The target is an HNH endonuclease signature motif containing protein from Rhodococcus, possibly a single domain of it.

Target sequence: MHTVTELPINMQTKVTEIDRGHTSQCWEWQGATSNRGYGQVGRNGKTCSTHVVAYVELVGPIPDGLQIDHLCRNRKCCNPEHLEPVTGRVNCSRSIQATKIRCHKGHPLAGANLIIKKRPNGLQIRNCRVCTLETQRRHRERTGTVGRYNTADRVRKILAAAELAVAS

Starting nanobody (both chains are numbered sequentially, with no antibody scheme): QVQLQESGGGLVQAGGSLRLSCAASGSTSRIFRMGWYRQAPGKEREFVAGIKGISRTTYADSVKGRFTISRDNDTVYLQMNSLKPEDTAVYYCAAERLRPLTPGGYDTYWGQGTQVTVSS

Structure prediction before any mutation:
Amino acid sequence: MHTVTELPINMQTKVTEIDRGHTSQCWEWQGATSNRGYGQVGRNGKTCSTHVVAYVELVGPIPDGLQIDHLCRNRKCCNPEHLEPVTGRVNCSRSIQATKIRCHKGHPLAGANLIIKKRPNGLQIRNCRVCTLETQRRHRERTGTVGRYNTADRVRKILAAAELAVAS
Amino acid sequence: QVQLQESGGGLVQAGGSLRLSCAASGSTSRIFRMGWYRQAPGKEREFVAGIKGISRTTYADSVKGRFTISRDNDTVYLQMNSLKPEDTAVYYCAAERLRPLTPGGYDTYWGQGTQVTVSS
Repeated sequence: MHTVTELPINMQTKVTEIDRGHTSQCWEWQGATSNRGYGQVGRNGKTCSTHVVAYVELVGPIPDGLQIDHLCRNRKCCNPEHLEPVTGRVNCSRSIQATKIRCHKGHPLAGANLIIKKRPNGLQIRNCRVCTLETQRRHRERTGTVGRYNTADRVRKILAAAELAVAS
Repeated sequence: QVQLQESGGGLVQAGGSLRLSCAASGSTSRIFRMGWYRQAPGKEREFVAGIKGISRTTYADSVKGRFTISRDNDTVYLQMNSLKPEDTAVYYCAAERLRPLTPGGYDTYWGQGTQVTVSS
């Protein structure tokens, strides 16, 4: 069983133990939160999620390709007994975006198809070039501009190169 | 589903050293504590040493200063120095893993044990 005194000192002073009907209490973060309600704490000059810090410090490293999810559904909780590494789809961390290998329409997010955008908050967003080209084509069609076959050939080349990059 | 494989036991003269190893395999994600227990004939199983997380160590008073526990990923080691006849026992590896899909709770897994015999 873990105790709050095992947390880093800068986190210990800002958690409250709350009974939410589980076999152990939530350790609810009382400090800064992200826009989506996750706890935030400074670590080595960077803003980190409190639940990620708690897991790594009290349990161990997060396996490659996994993200930390809240079993208790309390986004501010950092009790490691309420945290679980999970595959891919449900997480508020940057790890989901960093490990995504295909876009919503199934195009490979690699090579010539991958656009990386840096946002002011330090997050990186991985965008699909083919989907961007399709959006631009739809805009041109609304304004009466003729569709381009050059776009179709470009898309084919982009996807072929992206599939090679995924395979290597 | 965690399996623990122990090695390094055997016969040693008093004052000697042994190094026990225990490797965890299977579903080893969320193992938060590993450790060693021992049981001498006719006695209850007793705690020897534990490591929580990566580096938080705890020792029974009877082994402090002589035994050192360490962890490398899912393998735990017990370096046993200055061995005494009273250290003779079966040594069991234990691992504690947080339960999947449920907030709170953990399961404990045990090795089959390895015999350590210290002769005078």

All structures and binding outcomes here are computed predictions, and none has been measured.

## Step 1: Lys52Met

The binder's Lys52, in CDR2, forms a salt bridge with the target's Glu6, hydrogen-bonds to the Met1 backbone and rests against His2. The mutant is a poorer predicted binder and has no reliable placement on the target. Methionine offers similar length without the charged amine, so losing the polar contacts is the likely cost. The starting design remains the incumbent.

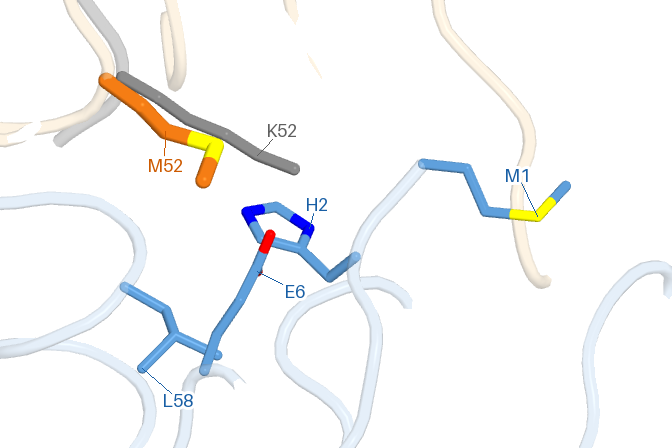
Lys52Met near Met1, His2 and Glu6, with the old side chain gray, the new one orange and target residues blue. In every panel, a dashed line is a polar contact in that particular model; some don't hold up in repeat predictions, and the text doesn't count them.

## Step 2: Arg56Lys + Pro103Gly

Arg56 in CDR2 lies against the target's Glu6 and hydrogen-bonds to its backbone. Pro103 in CDR3 contacts the target's His22 and His82, and its backbone bonds to Thr23.

Together the mutations are expected to enhance affinity, and this design becomes the incumbent. Lys56 only grazes Glu6, while the Gly103 backbone bonds to both Thr23 and Glu81. The binder's Leu101 gains backbone hydrogen bonds to those same residues, Pro100 meets the target's Leu71, and Leu98 leaves the target's His2. Removing the rigid proline may let CDR3 settle differently, though neither mutation can be credited alone.

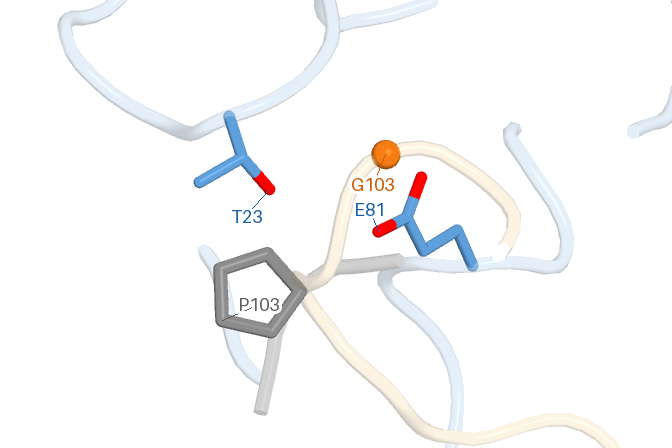
Pro103Gly beside the target's Thr23 and Glu81.

## Step 3: Arg30Trp + Ile54His

Arg30 in CDR1 hydrogen-bonds to the backbone of the target's Leu83 and leans on Glu84, while its own backbone bonds to Tyr55. Ile54 in CDR2 sits against the target's Glu57. This variant is a much poorer predicted binder, with no dependable docking, and is dropped. A rigid indole probably cannot reproduce arginine's reach to Leu83, but His54 may contribute too.

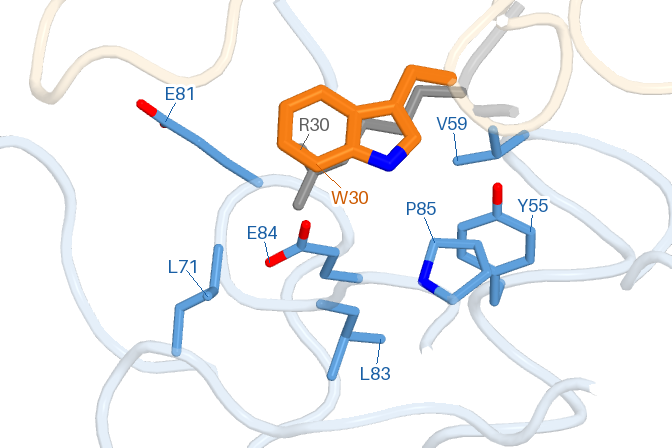
Arg30Trp among the target's Tyr55, Leu83, Glu84 and Pro85.

## Step 4: Arg30Lys + Leu98Thr

The binder's Arg30, which bonds to the target's Tyr55 and Leu83, changes along with CDR3's Leu98, which only brushes the target's Pro80 and Glu81. The pair is expected to reduce affinity sharply, and the incumbent stays. No clear binding mode emerges. Lysine keeps the charge but lacks arginine's flat guanidinium group with its several donors, which may matter here. The smaller Thr98 could also be responsible.

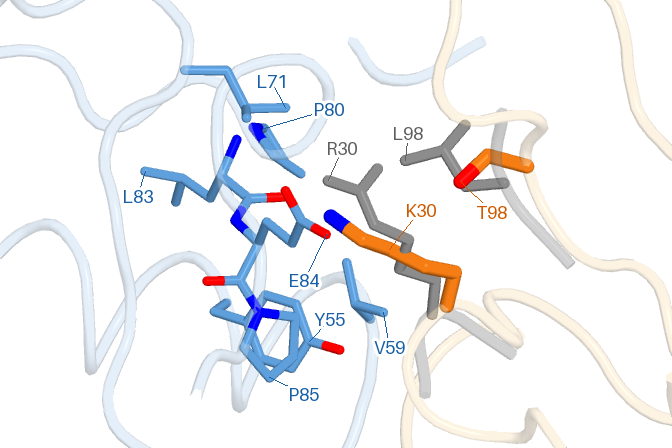
Arg30Lys and Leu98Thr with the target's Tyr55, Pro80, Leu83 and Glu84.

## Step 5: Gly53Gln

Gly53 in CDR2 makes faint contact with the target's Glu57, Leu58 and Val59. Glutamine here gives a far poorer predicted binder whose position is uncertain, so glycine stays. The loop may pass too close to the target for a long side chain, or may need a backbone conformation that favors glycine.

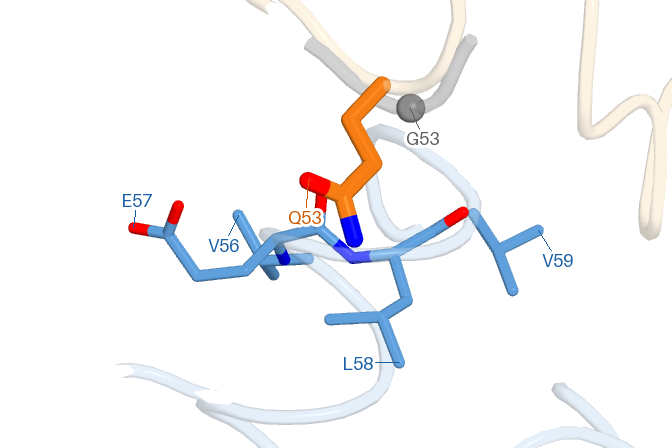
Gly53Gln next to the target's Val56, Glu57, Leu58 and Val59.

## Step 6: Arg30Tyr + Lys52Met

In the incumbent, Arg30 bonds to the target's Tyr55 and Leu83, and Lys52 engages the target's Met1, His2 and Glu6. A large reduction in affinity is expected, and the variant is set aside without a credible model of the complex. Both positions lose a positive hydrogen-bond donor. Lys52Met was already unfavorable alone, so the effect of Tyr30 is unresolved.

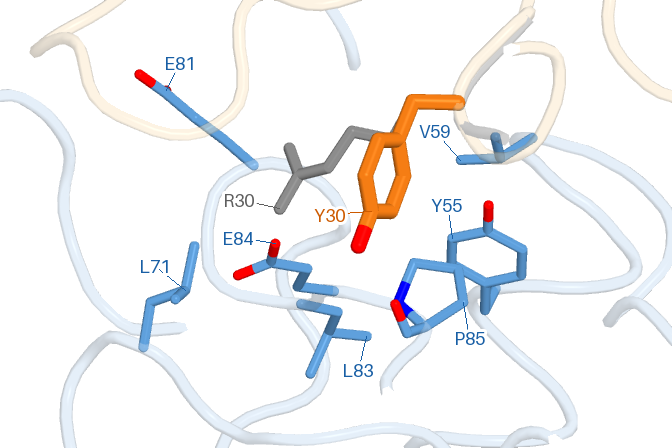
Arg30Tyr near the target's Tyr55, Leu83 and Glu84.

## Step 7: Arg30Asn + Leu98Ile

The binder's Arg30 reaches the target's Leu83 backbone and Glu84, while Leu98 sits at the edge of the target's Pro80 and Glu81. The result is a much poorer predicted binder that finds no settled orientation and is not kept. Asparagine can donate hydrogen bonds but is probably too short to stand in for arginine. Ile98 moves a branch closer to the backbone, with an effect that cannot be separated out.

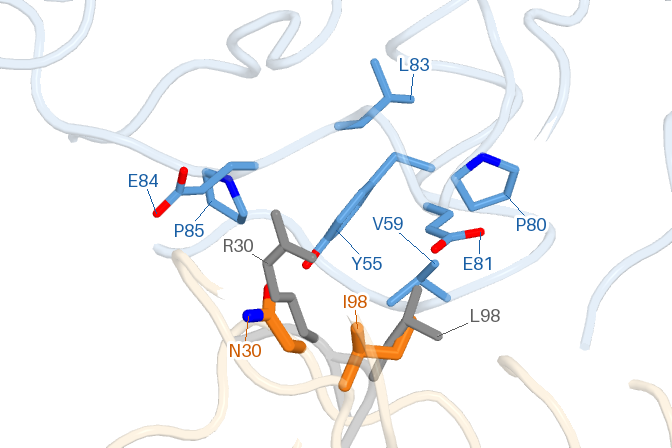
Arg30Asn and Leu98Ile with the target's Tyr55, Pro80, Glu81 and Leu83.

## Step 8: Gly103Asn

The binder's Gly103 uses its backbone to bond to the target's Thr23 and Glu81. Asparagine is expected to leave affinity about the same, and the incumbent is retained. Asn103 keeps the Glu81 bond, loses the one to Thr23 and contacts the target's Met1. This looks like an even trade, and suggests that the position has room for a side chain.

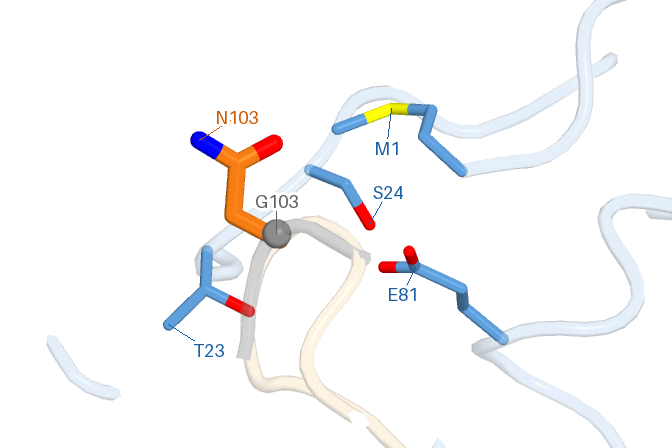
Gly103Asn with the target's Met1, Thr23, Ser24 and Glu81.

## Step 9: Phe32Met + Leu101Gly

Phe32 in CDR1 lies against the target's His2 and Val59. Leu101 in CDR3 nestles among the target's His22, Leu71 and His82, with backbone bonds to Thr23 and Glu81. These mutations are expected to reduce affinity greatly and are discarded. The binder can no longer be placed with confidence. Losing an aromatic ring and an entire leucine side chain probably removes nonpolar packing at both sites, in unknown proportions.

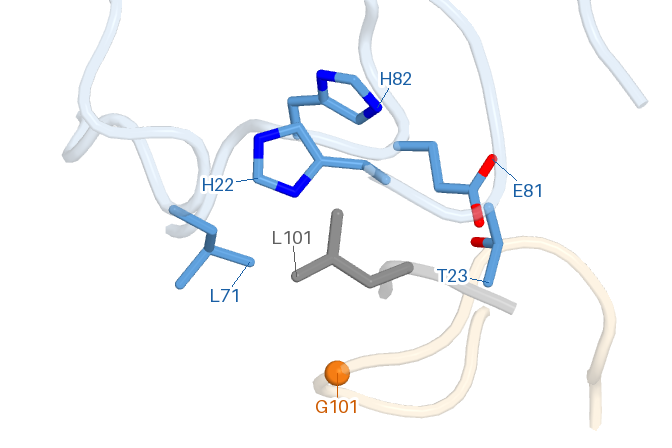
Leu101Gly by the target's His22, Thr23, Leu71, Glu81 and His82.

## Step 10: Gly53Arg

The binder's Gly53 skims the target from Glu57 to Val59. With arginine, the design is a far poorer predicted binder and lacks a trustworthy bound structure, so the incumbent stands. Although Glu57 offers an opposite charge nearby, the result matches that for glutamine, pointing again to limited space or a need for glycine's backbone freedom.

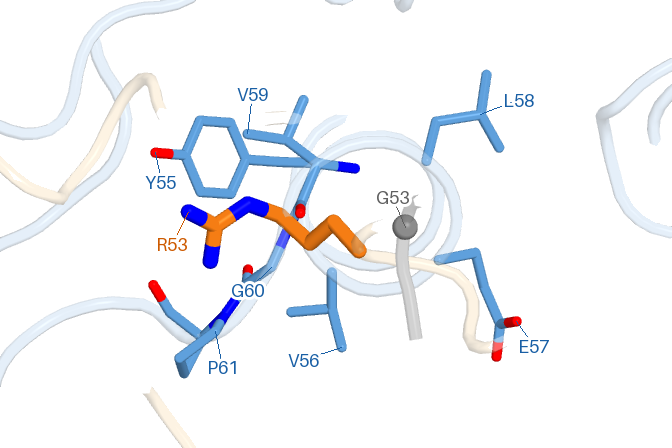
Gly53Arg alongside the target's stretch from Tyr55 to Pro61.

## Step 11: Ile31Trp + Lys56His

The binder's Ile31 has only slight contact with the target's Val59, as does Lys56 with the target's Glu6. Expected affinity is greatly reduced, no convincing complex forms, and both mutations are rejected. Such light contacts do not explain the result. Tryptophan might distort CDR1 between Arg30 and Phe32, or histidine might give up a useful attraction to Glu6.

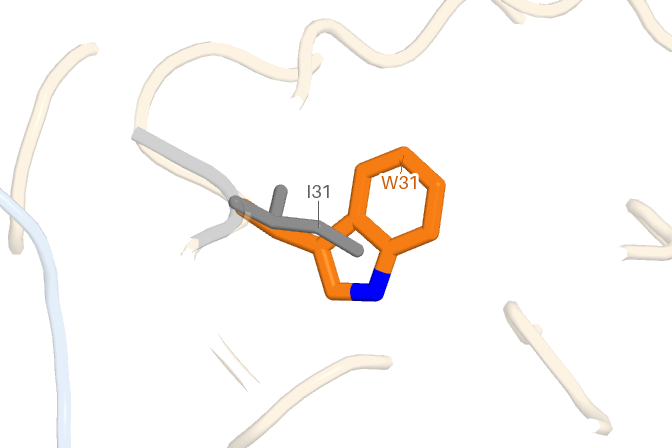
Ile31Trp, with no target residue close enough to be drawn.

## Step 12: Arg30Met

The binder's Arg30, with its bonds to the target's Tyr55 and Leu83 and its contact with Glu84, now changes alone. The mutant is a much poorer predicted binder with an unresolved binding mode, and arginine is retained. This isolates the importance of position 30. A long, flexible chain is apparently not enough, and a need for the guanidinium group would fit all the replacements tried here.

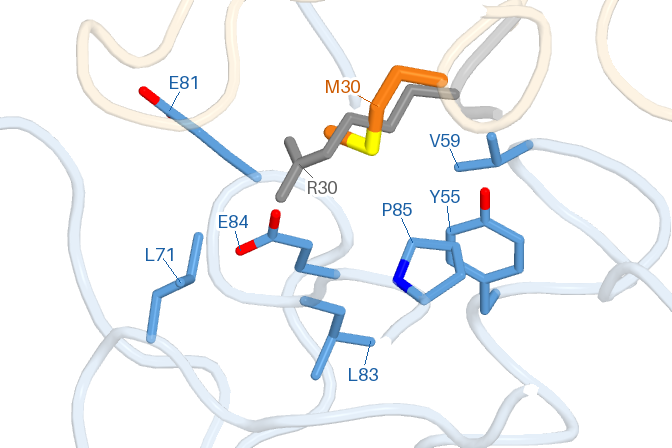
Arg30Met facing the target's Tyr55, Leu83, Glu84 and Pro85.

## Step 13: Gly103Met

In the incumbent, Gly103 makes backbone hydrogen bonds to the target's Thr23 and Glu81. Methionine is expected to enhance affinity greatly, and the mutant becomes the new incumbent.

Met103 itself only grazes Thr23. Elsewhere, the binder's Leu98 now presses against the target's Met1 and Glu81, and Leu101 reaches the target's Cys72. Meanwhile Leu101 gives up its bonding to Glu81, and Pro100 leaves the target's Leu71. The benefit seems indirect, perhaps a reshaping of CDR3 that seats both leucines better and that neither glycine nor asparagine brings about.

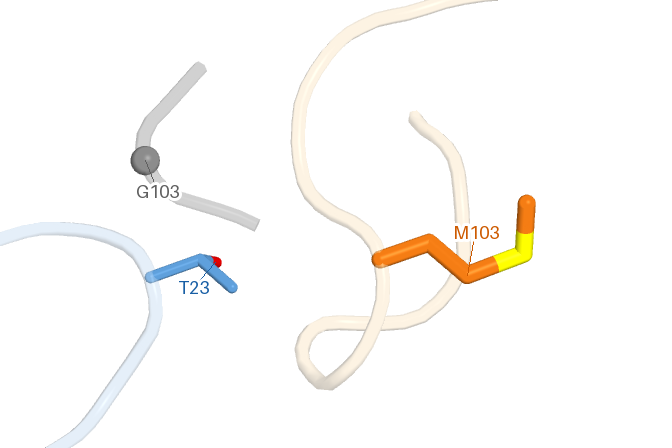
Gly103Met beside the target's Thr23.

## Step 14: Lys52Tyr

The binder's Lys52 still pairs with the target's Glu6, bonds to the Met1 backbone and touches His2. Tyrosine makes a far poorer predicted binder, with no well-defined position on the target, and is not adopted. Its hydroxyl can donate a hydrogen bond but, like methionine, it cannot form the salt bridge. The ring may also crowd the site.

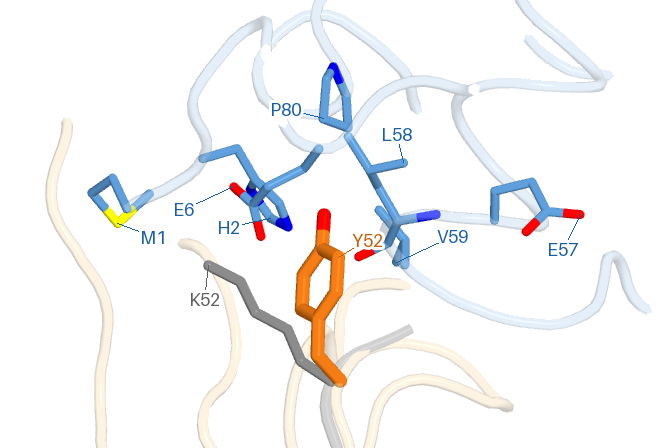
Lys52Tyr near the target's Met1, His2, Glu6 and Leu58.

## Step 15: Thr102Glu + Tyr106Lys

In CDR3, Thr102 contacts the target's Thr99, and Tyr106 lies against the target's Met1. The double mutant is a better predicted binder and takes over as the incumbent. Glu102 makes only marginal contact with the target's Thr23, while Lys106 maintains the packing on Met1, presumably through its hydrocarbon stem. These contacts do not account for the gain, and neither mutation is tested alone.

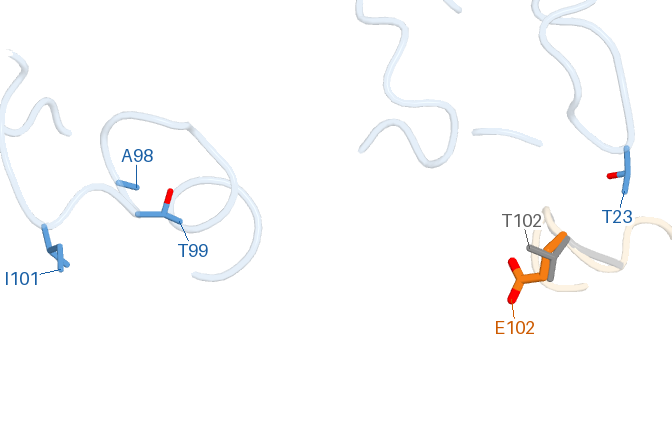
Thr102Glu with the target's Thr23, Ala98, Thr99 and Ile101.

## Step 16: Ser29Arg + Leu98Ala

Ser29 in CDR1 rests on the target's Pro85, and Leu98 now contacts the target's Met1, His2 and Glu81. The combination is expected to reduce affinity severely and gives no reliable docking, so the incumbent holds. Alanine probably leaves a gap where leucine packed, and arginine may be too large beside Pro85. Either could explain the loss.

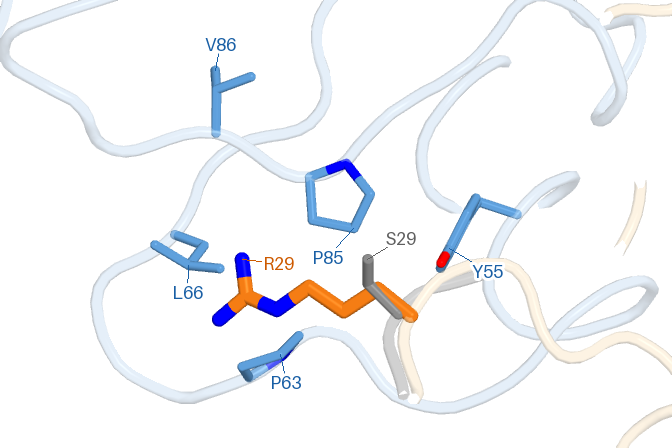
Ser29Arg near the target's Tyr55, Leu66, Pro85 and Val86.

## Step 17: Leu101Gln + Gly105Glu

The binder's Leu101 sits among the target's His22, Leu71, Cys72 and His82, and its backbone bonds to Thr23. Gly105 is in faint contact with the target's Met1. This variant is a poorer predicted binder and is not carried forward.

Gln101 instead contacts the target's Arg94 and bonds through its backbone to Glu84, while Glu105 still only brushes Met1. The binder's Arg30 gains contacts with the target's Glu81 and Pro85, Met103 meets the target's His22, and Ser29 loses Pro85. The polar glutamine seems ill suited to leucine's niche, though Glu105 may share the cost.

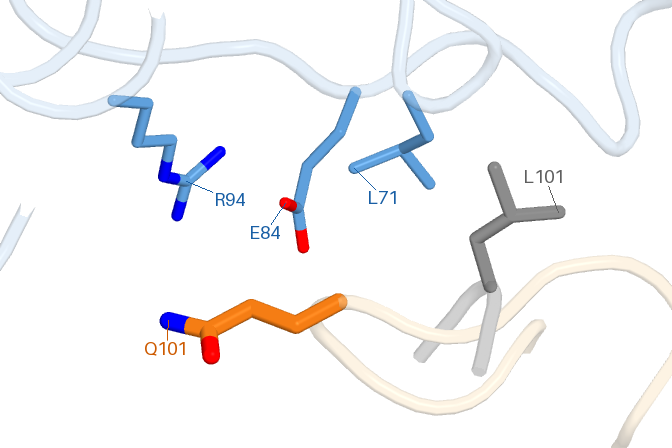
Leu101Gln with the target's Leu71, Glu84 and Arg94.

## The final design

The best design comes from step 15 and carries Arg56Lys + Thr102Glu + Pro103Met + Tyr106Lys. It is a far better predicted binder than the start, with a confidently modelled interface.

Final sequence: QVQLQESGGGLVQAGGSLRLSCAASGSTSRIFRMGWYRQAPGKEREFVAGIKGISKTTYADSVKGRFTISRDNDTVYLQMNSLKPEDTAVYYCAAERLRPLEMGGKDTYWGQGTQVTVSS

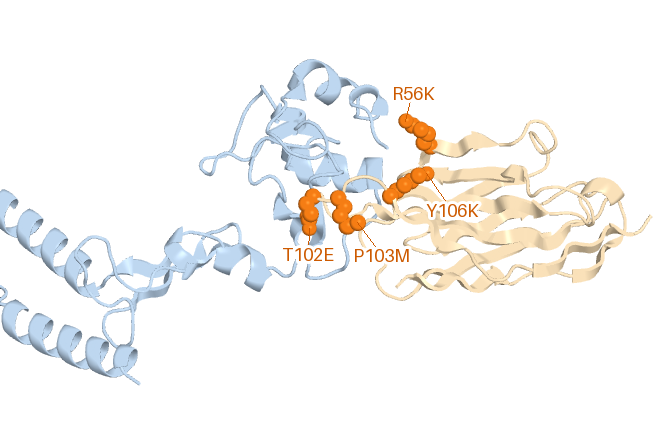
The whole final complex, with the target pale blue, the binder pale orange and side chains that differ from the start as orange spheres.

## What the predictions favor

The predictions favor long, positive hydrogen-bond donors at two binder positions: Arg30, reaching the target's Leu83 backbone beside Glu84, and Lys52, joining the target's Met1 backbone and Glu6. Lys56 also pairs with Glu6 in the final model. Between those lysines, they favor glycine at 53, where the loop runs close to the target and the binder's Ile54 bonds backbone to backbone with the target's Glu57. The framework's Arg71 and Asn73 meet the target's Val59 and Pro61, but are untested.

Nonpolar packing comes from the binder's Phe32 on the target's His2 and Val59, Leu98 on Met1, His2 and Glu81, and Leu101 among His22, Leu71, Cys72 and His82. Evidence for keeping these three comes only from paired mutations. The room for improvement lies mainly just after Leu101 in CDR3, where methionine at 103 gives the largest predicted gain and Glu102 with Lys106 adds more.

The predictions argue against replacing Arg30, removing the charge at 52 or adding a long side chain at 53. Less certainly, they disfavor making either CDR3 leucine smaller or more polar.